# A nanobody against the helices and loops of an acyl carrier protein

A surface that mixes oily side chains with polar and acidic ones poses a double problem. A binder must cover the nonpolar groups closely, yet offer a partner to each polar group it takes away from water. The surface in this case belonged to an acyl carrier protein from Burkholderiales, and the binder was a nanobody of 113 residues.

Target sequence: MSNKERYDQVFEKCFSVQPGVLDEKFVYNCIPAWDSVGHMGLIAALEEEFDIMMDTEDIIEFGSYTVGIEKLKKYGVDISA

Starting nanobody: EVQLVESGGGVVQPGGSLRLSCVASRIDFSLSMMAWYRQTPGNQRDWLATIFDGGFTMYADSVKGRFTVSRDNAKNTVYLQMNSLRPEDTALYYCRDIAGDYWGQGTLVTVSS

The two are predicted to dock like this:
Amino acid sequence: MSNKERYDQVFEKCFSVQPGVLDEKFVYNCIPAWDSVGHMGLIAALEEEFDIMMDTEDIIEFGSYTVGIEKLKKYGVDISA
Amino acid sequence: EVQLVESGGGVVQPGGSLRLSCVASRIDFSLSMMAWYRQTPGNQRDWLATIFDGGFTMYADSVKGRFTVSRDNAKNTVYLQMNSLRPEDTALYYCRDIAGDYWGQGTLVTVSS
Repeated sequence: MSNKERYDQVFEKCFSVQPGVLDEKFVYNCIPAWDSVGHMGLIAALEEEFDIMMDTEDIIEFGSYTVGIEKLKKYGVDISA
Repeated sequence: EVQLVESGGGVVQPGGSLRLSCVASRIDFSLSMMAWYRQTPGNQRDWLATIFDGGFTMYADSVKGRFTVSRDNAKNTVYLQMNSLRPEDTALYYCRDIAGDYWGQGTLVTVSS
């Protein structure tokens, strides 16, 4: 699976959503499941999927699907490729 | 349009205290993840504190124990209480709506004897 497919699957599993909603508008609290608890669950799932440990600042700045793509580059994970 | 307006900055002596306010308009503030940053000339903006919509807070190590972030959803306002201020806290302070990626224009804090 591509990194994009792996990234999207984490979101789909965490929030029970389809790939079509994953764009720049998919942000914290855009659905009830992405609240503070869901946020930490998402981060933990991404850390496990890609074998990384995100810094606190990156965790709190991970405010949307598209911002997350940029944050993962710091950890050697290129979603766009 | 979304507006975030910081206030409460000023000149204060070392060891002093200030409370910053940030009033938000045209966002769903009760569901927002709000944060404070600061910037000194020639440097990137540094994250200081975040408050989630449910009241959960996180702090940078540099300010933990001295700064407190809080919110008043009835007033669409996030606060930063700054105690035990030091000269190195001198900066332009910004609030940010993290998910919406909106920034205020900043309020200047100067800590000088």

Residues are numbered sequentially along each chain, without an antibody numbering scheme. On the target, helices supplied S36, H39, M40, T56, E57, I60 and E61, while loops supplied V27, Y28, N29 and G63.

All structures and outcomes here were computed rather than measured, with each mutation's effect inferred from a predicted interface. Every design was made from, and compared with, the best sequence so far, called the template. Mutations always refer to the nanobody.

## CDR1, CDR2 and the rim of the site

The first design carried L31I in CDR1, where leucine packed against target N29 and hydrogen-bonded to it through the backbone. Against the template, the variant lost on predicted affinity. It could not be placed on the target with confidence, so its contacts were unknown. Isoleucine branches closer to the backbone than leucine, which may have suited this loop less well.

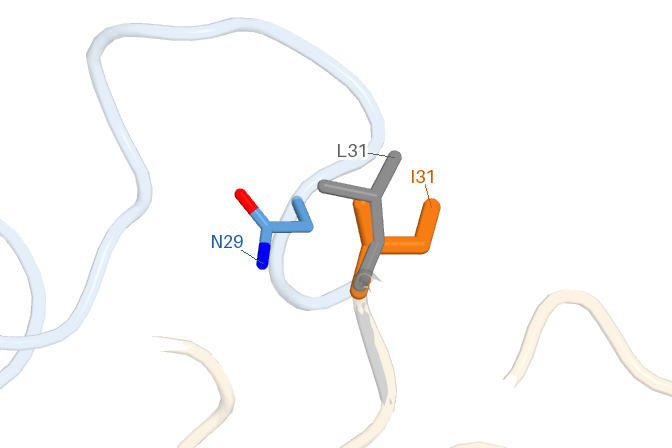
L31I beside target N29, with the old side chain in gray, the new one in orange and target residues in blue. Only one of the repeated predictions is pictured each time, with dashes for its possible hydrogen bonds; the text counts only contacts that most of the models share.

F56I replaced a CDR2 phenylalanine that had no lasting contact with the target. The model indicated essentially unaltered binding. The isoleucine only grazed target S36, suggesting a peripheral position, and the starting sequence remained the template.

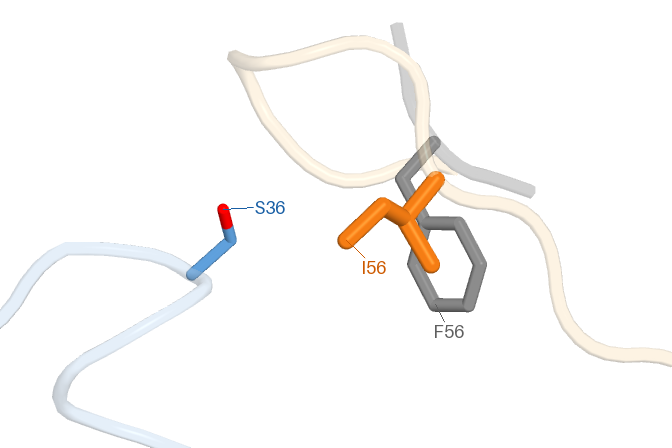
F56I beside target S36.

L31N+T50W+D53H+R96N reached into all three CDRs. L31 had lain against target N29, T50 had packed on I60, D53 had hydrogen-bonded to Y28 and N29, and R96 had formed a salt bridge with E61. The predicted binding outlook was strongly negative. No reliable pose emerged. The bulk of tryptophan or the loss of the aspartate's hydrogen bonds could have been responsible, but the individual effects could not be separated.

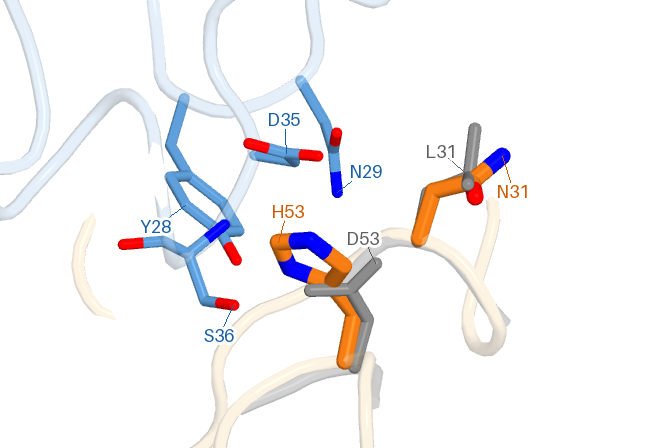
D53H and L31N, laid onto the template's pose, near target Y28, N29, D35 and S36.

## The nonpolar patch around I60 and its neighbor E61

The next design was M33L+F56I+M58F+I98V. In the template, M33 rested on target Y28, F56 made no steady contact, M58 packed on I60, and I98 touched I60 and E61. Together the mutations boosted predicted affinity, and this design became the template.

L33 kept the contact with Y28, and I56 brushed S36. F58 spread across target M40, T56 and I60, while V98 retained only E61 and the nanobody's framework W47 lost touch with T56. A broad aromatic ring suits a patch of methionine and isoleucine, making F58 a plausible contributor, although this design could not single it out.

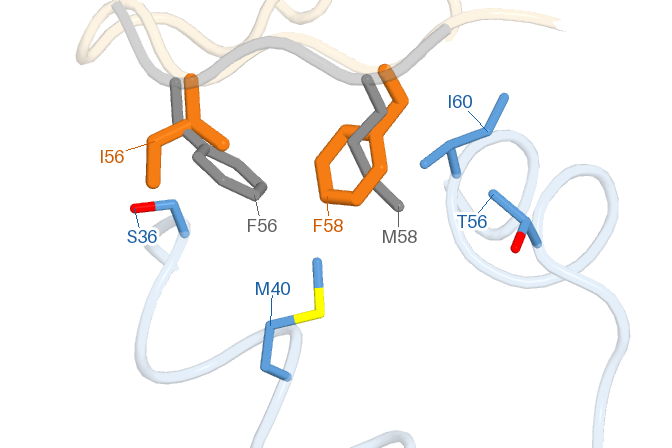
M58F and F56I with target S36, M40, T56 and I60.

V98L lengthened the CDR3 side chain that packed on target E61. The variant lost heavily to the template on predicted affinity. Leucine reached I60 as well as E61, so the contacts alone did not explain the decline. Its extra bulk may have been awkward to accommodate, a reminder that touching more of a target need not mean fitting it better.

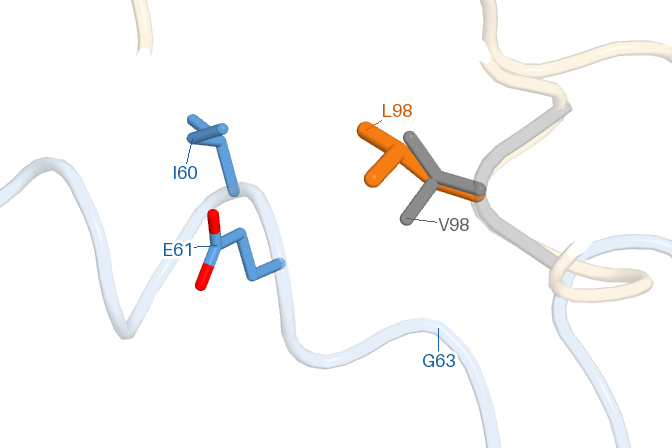
V98L with target I60, E61 and G63.

F52P altered the middle of the interface, where the CDR2 phenylalanine lay against target Y28, S36, H39, M40 and I60. Modelled binding was severely impaired, and the variant had no dependable pose. Proline cannot span those residues as an aromatic ring does, and it also constrains the backbone. Either effect could have undone the fit.

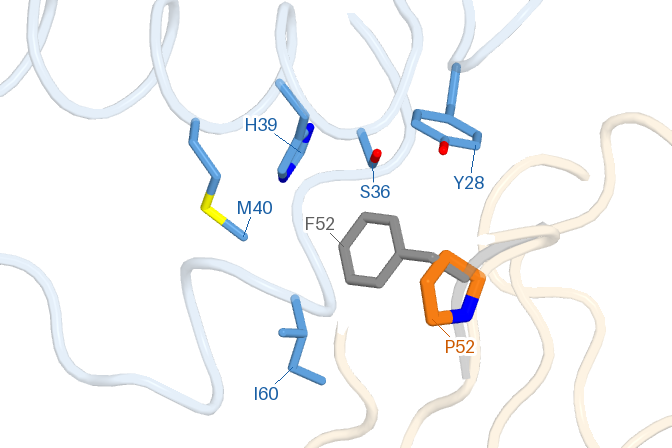
F52P, laid onto the template's pose, among target Y28, S36, H39, M40 and I60.

R96H exchanged the CDR3 arginine that formed a salt bridge with target E61. The computed binding outlook was positive, and the mutation was carried into the template. Histidine made no steady contact with the target, so no new interaction accounted for the gain. One possibility is that the salt bridge did not repay the cost of immobilizing a long, charged side chain and stripping away its water.

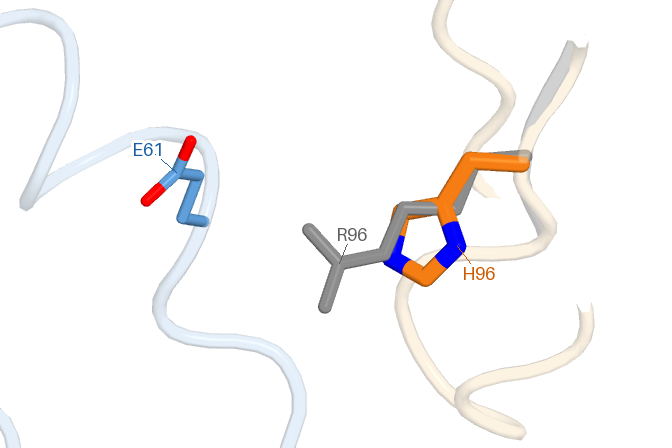
R96H near target E61.

## The side chains facing N29 and I60

L31I was then made in the updated template, whose leucine still packed on target N29 and bonded to it through the backbone. The mutation compromised predicted affinity. This time a pose was obtained, and isoleucine kept both interactions. Any penalty presumably lay in finer details of side-chain or loop shape.

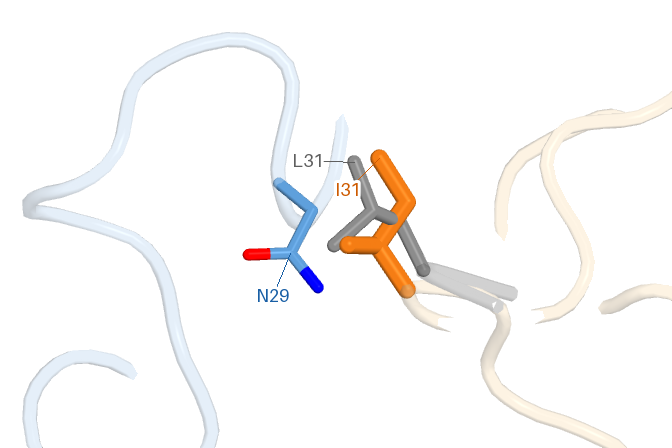
L31I in the updated template, next to target N29.

T50I changed a CDR2 threonine that packed on target I60. Compared with the template, the variant fell far behind on predicted affinity, and its position on the target became uncertain. Isoleucine keeps threonine's branching but replaces its hydroxyl with an ethyl group. Although that would seem to suit a nonpolar partner, there may have been too little room.

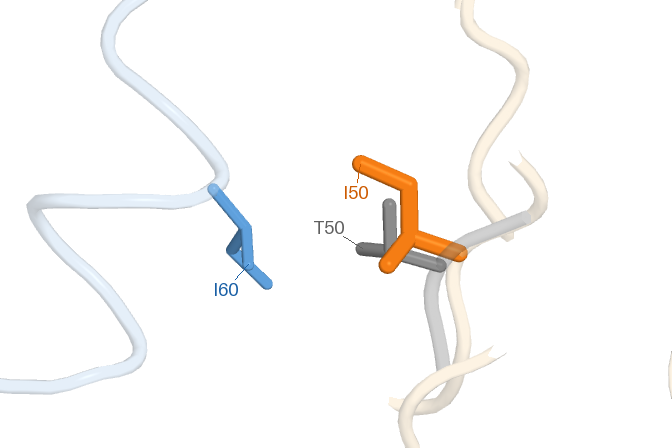
T50I facing target I60.

T50S made the same threonine smaller, removing a methyl group from the residue lying against target I60. The model reported impaired binding. Serine scarcely reached I60. Since the hydroxyl was retained, the result suggested that threonine's methyl group supplied useful packing.

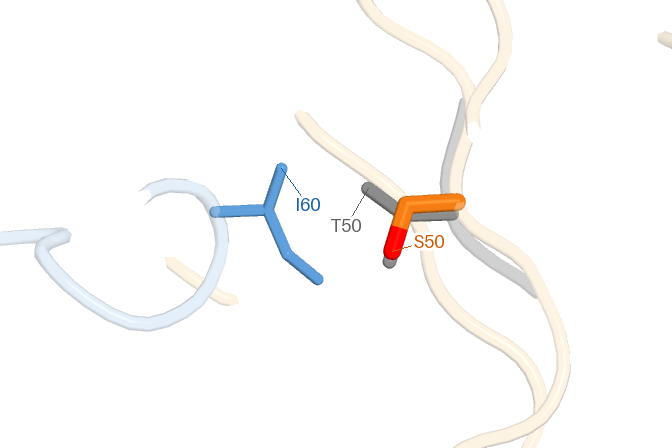
T50S facing target I60.

L31Y put an aromatic ring in place of the leucine that packed on, and bonded through its backbone to, target N29. The predicted outlook for binding was sharply negative. Tyrosine preserved both interactions, but elsewhere the nanobody's F58 lost its contact with target M40. The larger residue may have shifted the binder enough to loosen packing across the interface.

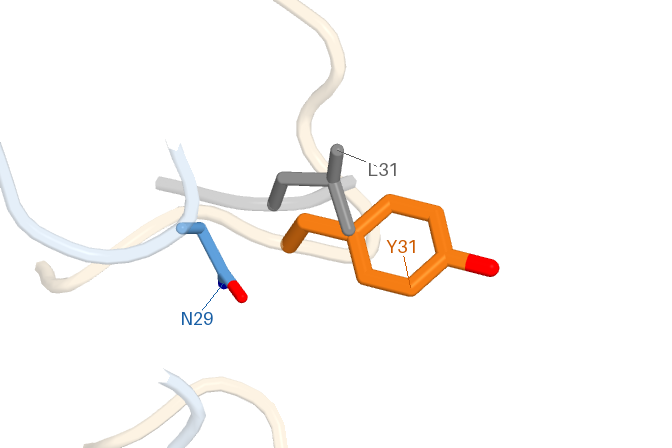
L31Y beside target N29.

## CDR2 at S36, M40 and I60

G54D added a side chain at a CDR2 glycine that had made no consistent contact with the target. The mutation greatly boosted predicted affinity and was adopted into the template. The aspartate formed a hydrogen bond to target S36. A carboxylate is a good acceptor for a serine hydroxyl, and this short side chain probably supplied a new polar anchor without disturbing the packing of neighboring F52.

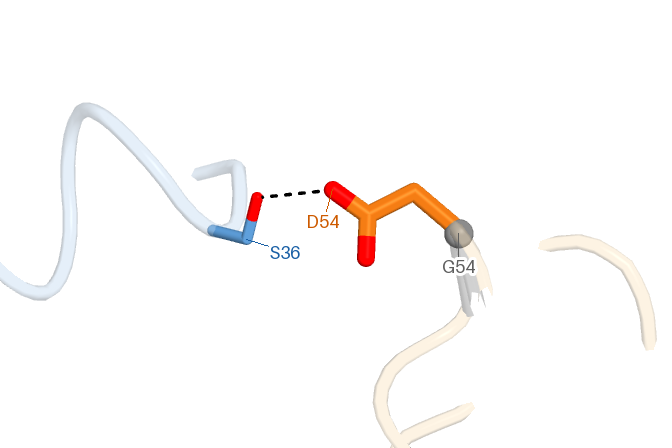
G54D with target S36.

F58L removed the aromatic ring that now covered target M40 and I60. The variant lost to the template on predicted affinity. Leucine held on to I60 but no longer reached M40, resembling the original methionine in that respect. Being nonpolar was apparently not enough here, since the side chain also needed the breadth to cover both residues.

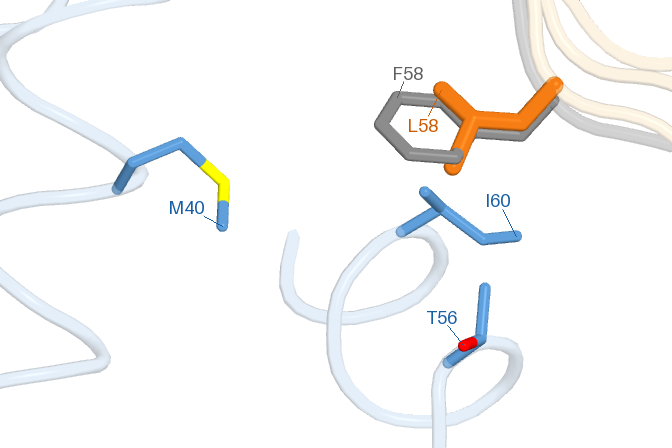
F58L with target M40, T56 and I60.

T50L offered a differently branched replacement for the threonine on target I60. The model pointed to badly impaired binding. Leucine itself packed on I60, but the nanobody's F52 lost its contact with that residue, as though the newcomer had displaced it. Taken with the isoleucine and serine variants, this suggested a space closely matched to threonine, underfilled by a smaller residue and crowded by larger ones.

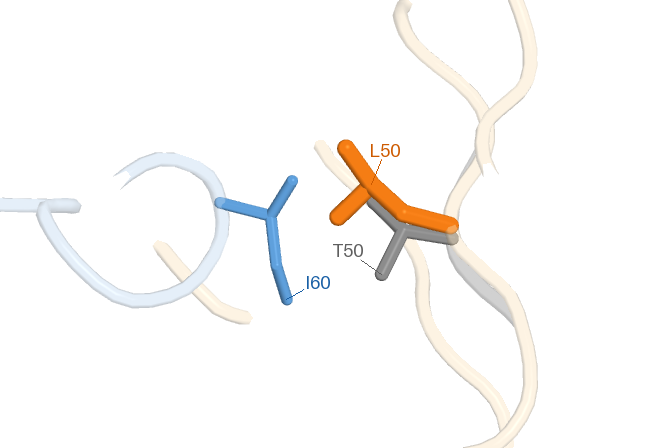
T50L against target I60.

## The N29 and Y28 loop and the wider contact surface

L31I was made again, now with D54 present and with L31 still holding its packing and backbone bond to target N29. The predicted binding outlook was neutral. Isoleucine retained both interactions, and the template stayed as it was. The added anchor at S36 may have made the complex more tolerant of this mutation, though the local contacts did not show why it behaved differently from before.

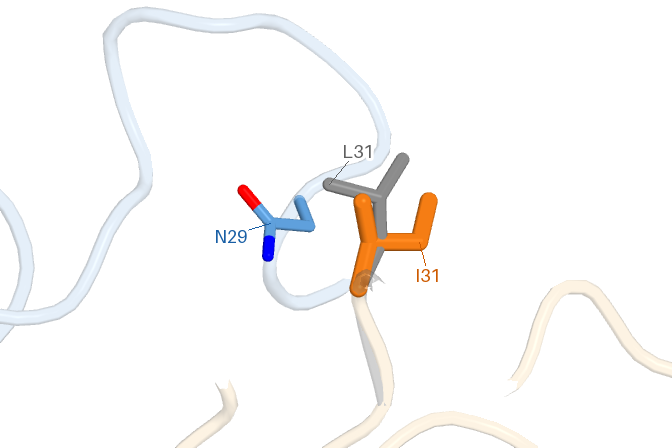
L31I in the template containing D54, beside target N29.

L33M+F52Y+D53E+F58Y combined conservative substitutions. L33 had packed on target Y28, F52 on Y28, S36, H39 and I60, and F58 on M40 and I60, while D53 had hydrogen-bonded to Y28 and N29. The combination severely compromised predicted affinity and left no trustworthy pose. Tyrosine hydroxyls may have lacked partners, or the longer glutamate may have overshot the aspartate's bonding geometry. No single mutation could be blamed.

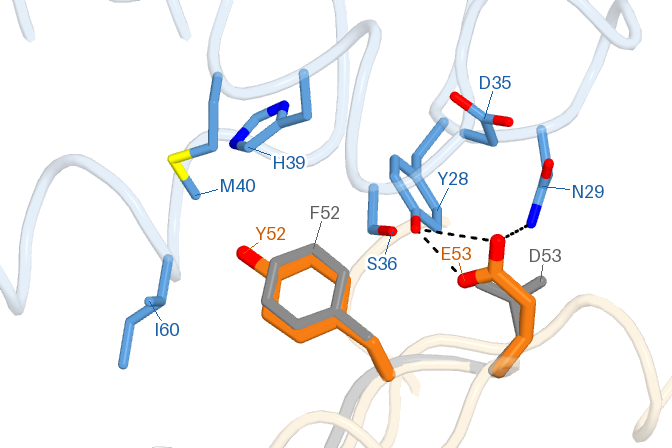
F52Y and D53E with target Y28, N29, D35, S36, H39, M40 and I60.

A99V enlarged the CDR3 alanine that sat against target V27 and Y28. Set against the template, the variant lost on predicted affinity. Valine kept those contacts, but the nanobody's L33 no longer packed on Y28. The added methyl groups may have held the target loop away from its other partner.

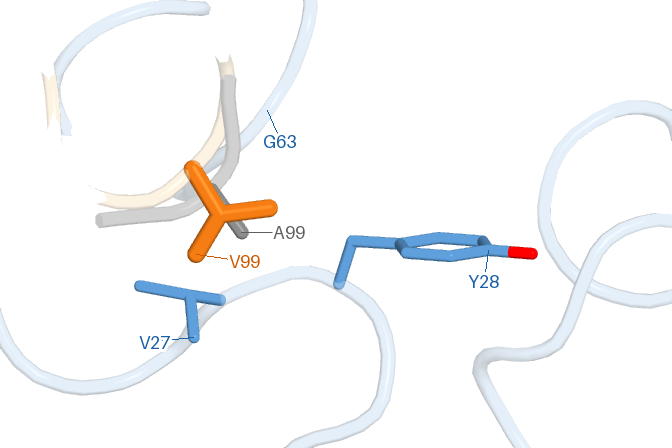
A99V with target V27, Y28 and G63.

L33S+F52Q+F58Q+V98S made a set of nonpolar positions polar. L33 had touched target Y28, F52 had spanned Y28, S36, H39 and I60, F58 had covered M40 and I60, and V98 had rested on E61. Computed binding was greatly impaired, with no convincing placement on the target. Serine and glutamine are costly to bury and probably could not replace the lost nonpolar surface, although the share of each mutation was unknown.

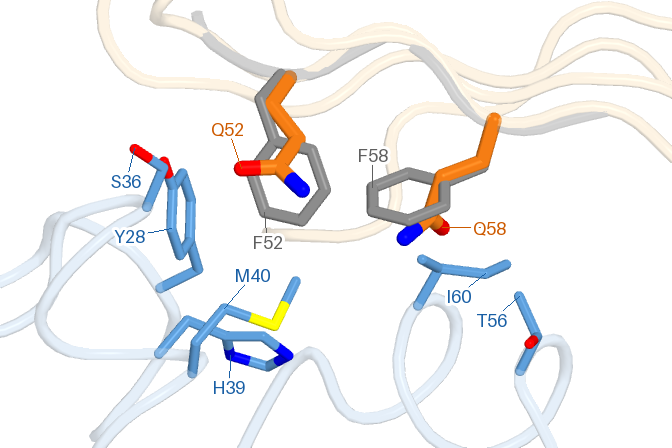
F52Q and F58Q, laid onto the template's pose, with target Y28, S36, H39, M40, T56 and I60.

F52D+D54L+I56F+A99M changed both charge and size. F52 had packed among target Y28, S36, H39 and I60, D54 had hydrogen-bonded to S36, I56 had grazed that serine, and A99 had lain against V27 and Y28. The predicted binding outlook was very poor, and the pose could not be established. The design put a charge in place of the central ring, removed the acceptor for S36 and enlarged the alanine, any of which might have contributed.

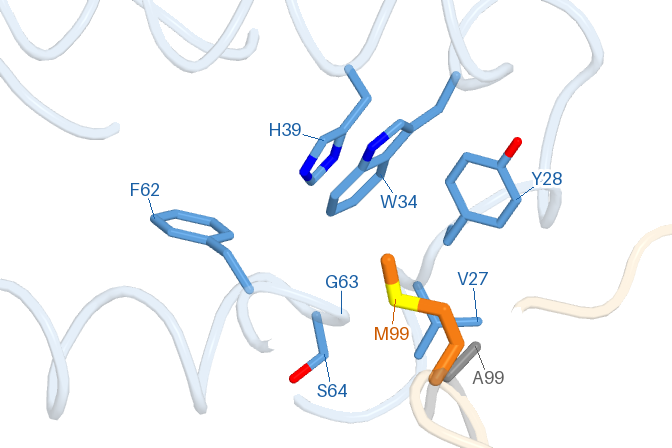
A99M, laid onto the template's pose, near target V27, Y28, W34, H39, F62, G63 and S64.

## What the target asked of a binder

The best design was the template established by G54D, which carried M33L+G54D+F56I+M58F+R96H+I98V relative to the start. Its predicted binding was far better than that of the starting nanobody, and its interface was modelled with confidence.

Final nanobody: EVQLVESGGGVVQPGGSLRLSCVASRIDFSLSLMAWYRQTPGNQRDWLATIFDDGITFYADSVKGRFTVSRDNAKNTVYLQMNSLRPEDTALYYCHDVAGDYWGQGTLVTVSS

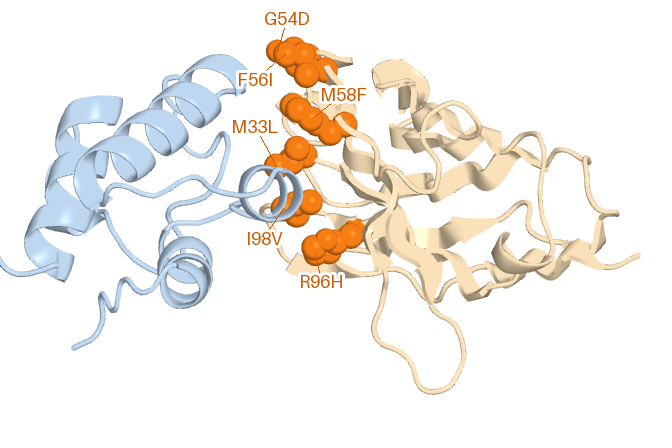
The final complex, with the target in pale blue, the nanobody in pale orange and the side chains that differ from the start as orange spheres.

The predictions favored an aromatic core with short polar anchors beside it. Nanobody F52 lay among target Y28, S36, H39 and I60, and F58 bridged M40 and I60 where leucine fell short. D54 supplied the hydrogen bond to S36 that accompanied the largest gain from a single mutation. D53 bonded to Y28 and N29, though it was never varied alone. In the framework, W47 packed on target E57 and I60 and Y37 hydrogen-bonded to E61, and neither was mutated.

Around that core, the predictions favored modest, closely fitting side chains: threonine at nanobody position 50 against target I60, valine rather than leucine at 98 against E61, and alanine at 99 against V27 and Y28. Leucine at 31, beside N29, was never bettered, and leucine at 33 maintained packing on Y28. Position 56 accepted either phenylalanine or isoleucine, and histidine was preferred to arginine at 96 despite the lost salt bridge.

The changes to avoid, by the same predictions, were added bulk at positions 31, 50, 98 and 99, a smaller residue at 50, and loss of the aromatic rings at 52 and 58. A larger side chain often kept its own contacts while costing another residue its grip, so each mutation was best judged by its effect on the whole interface.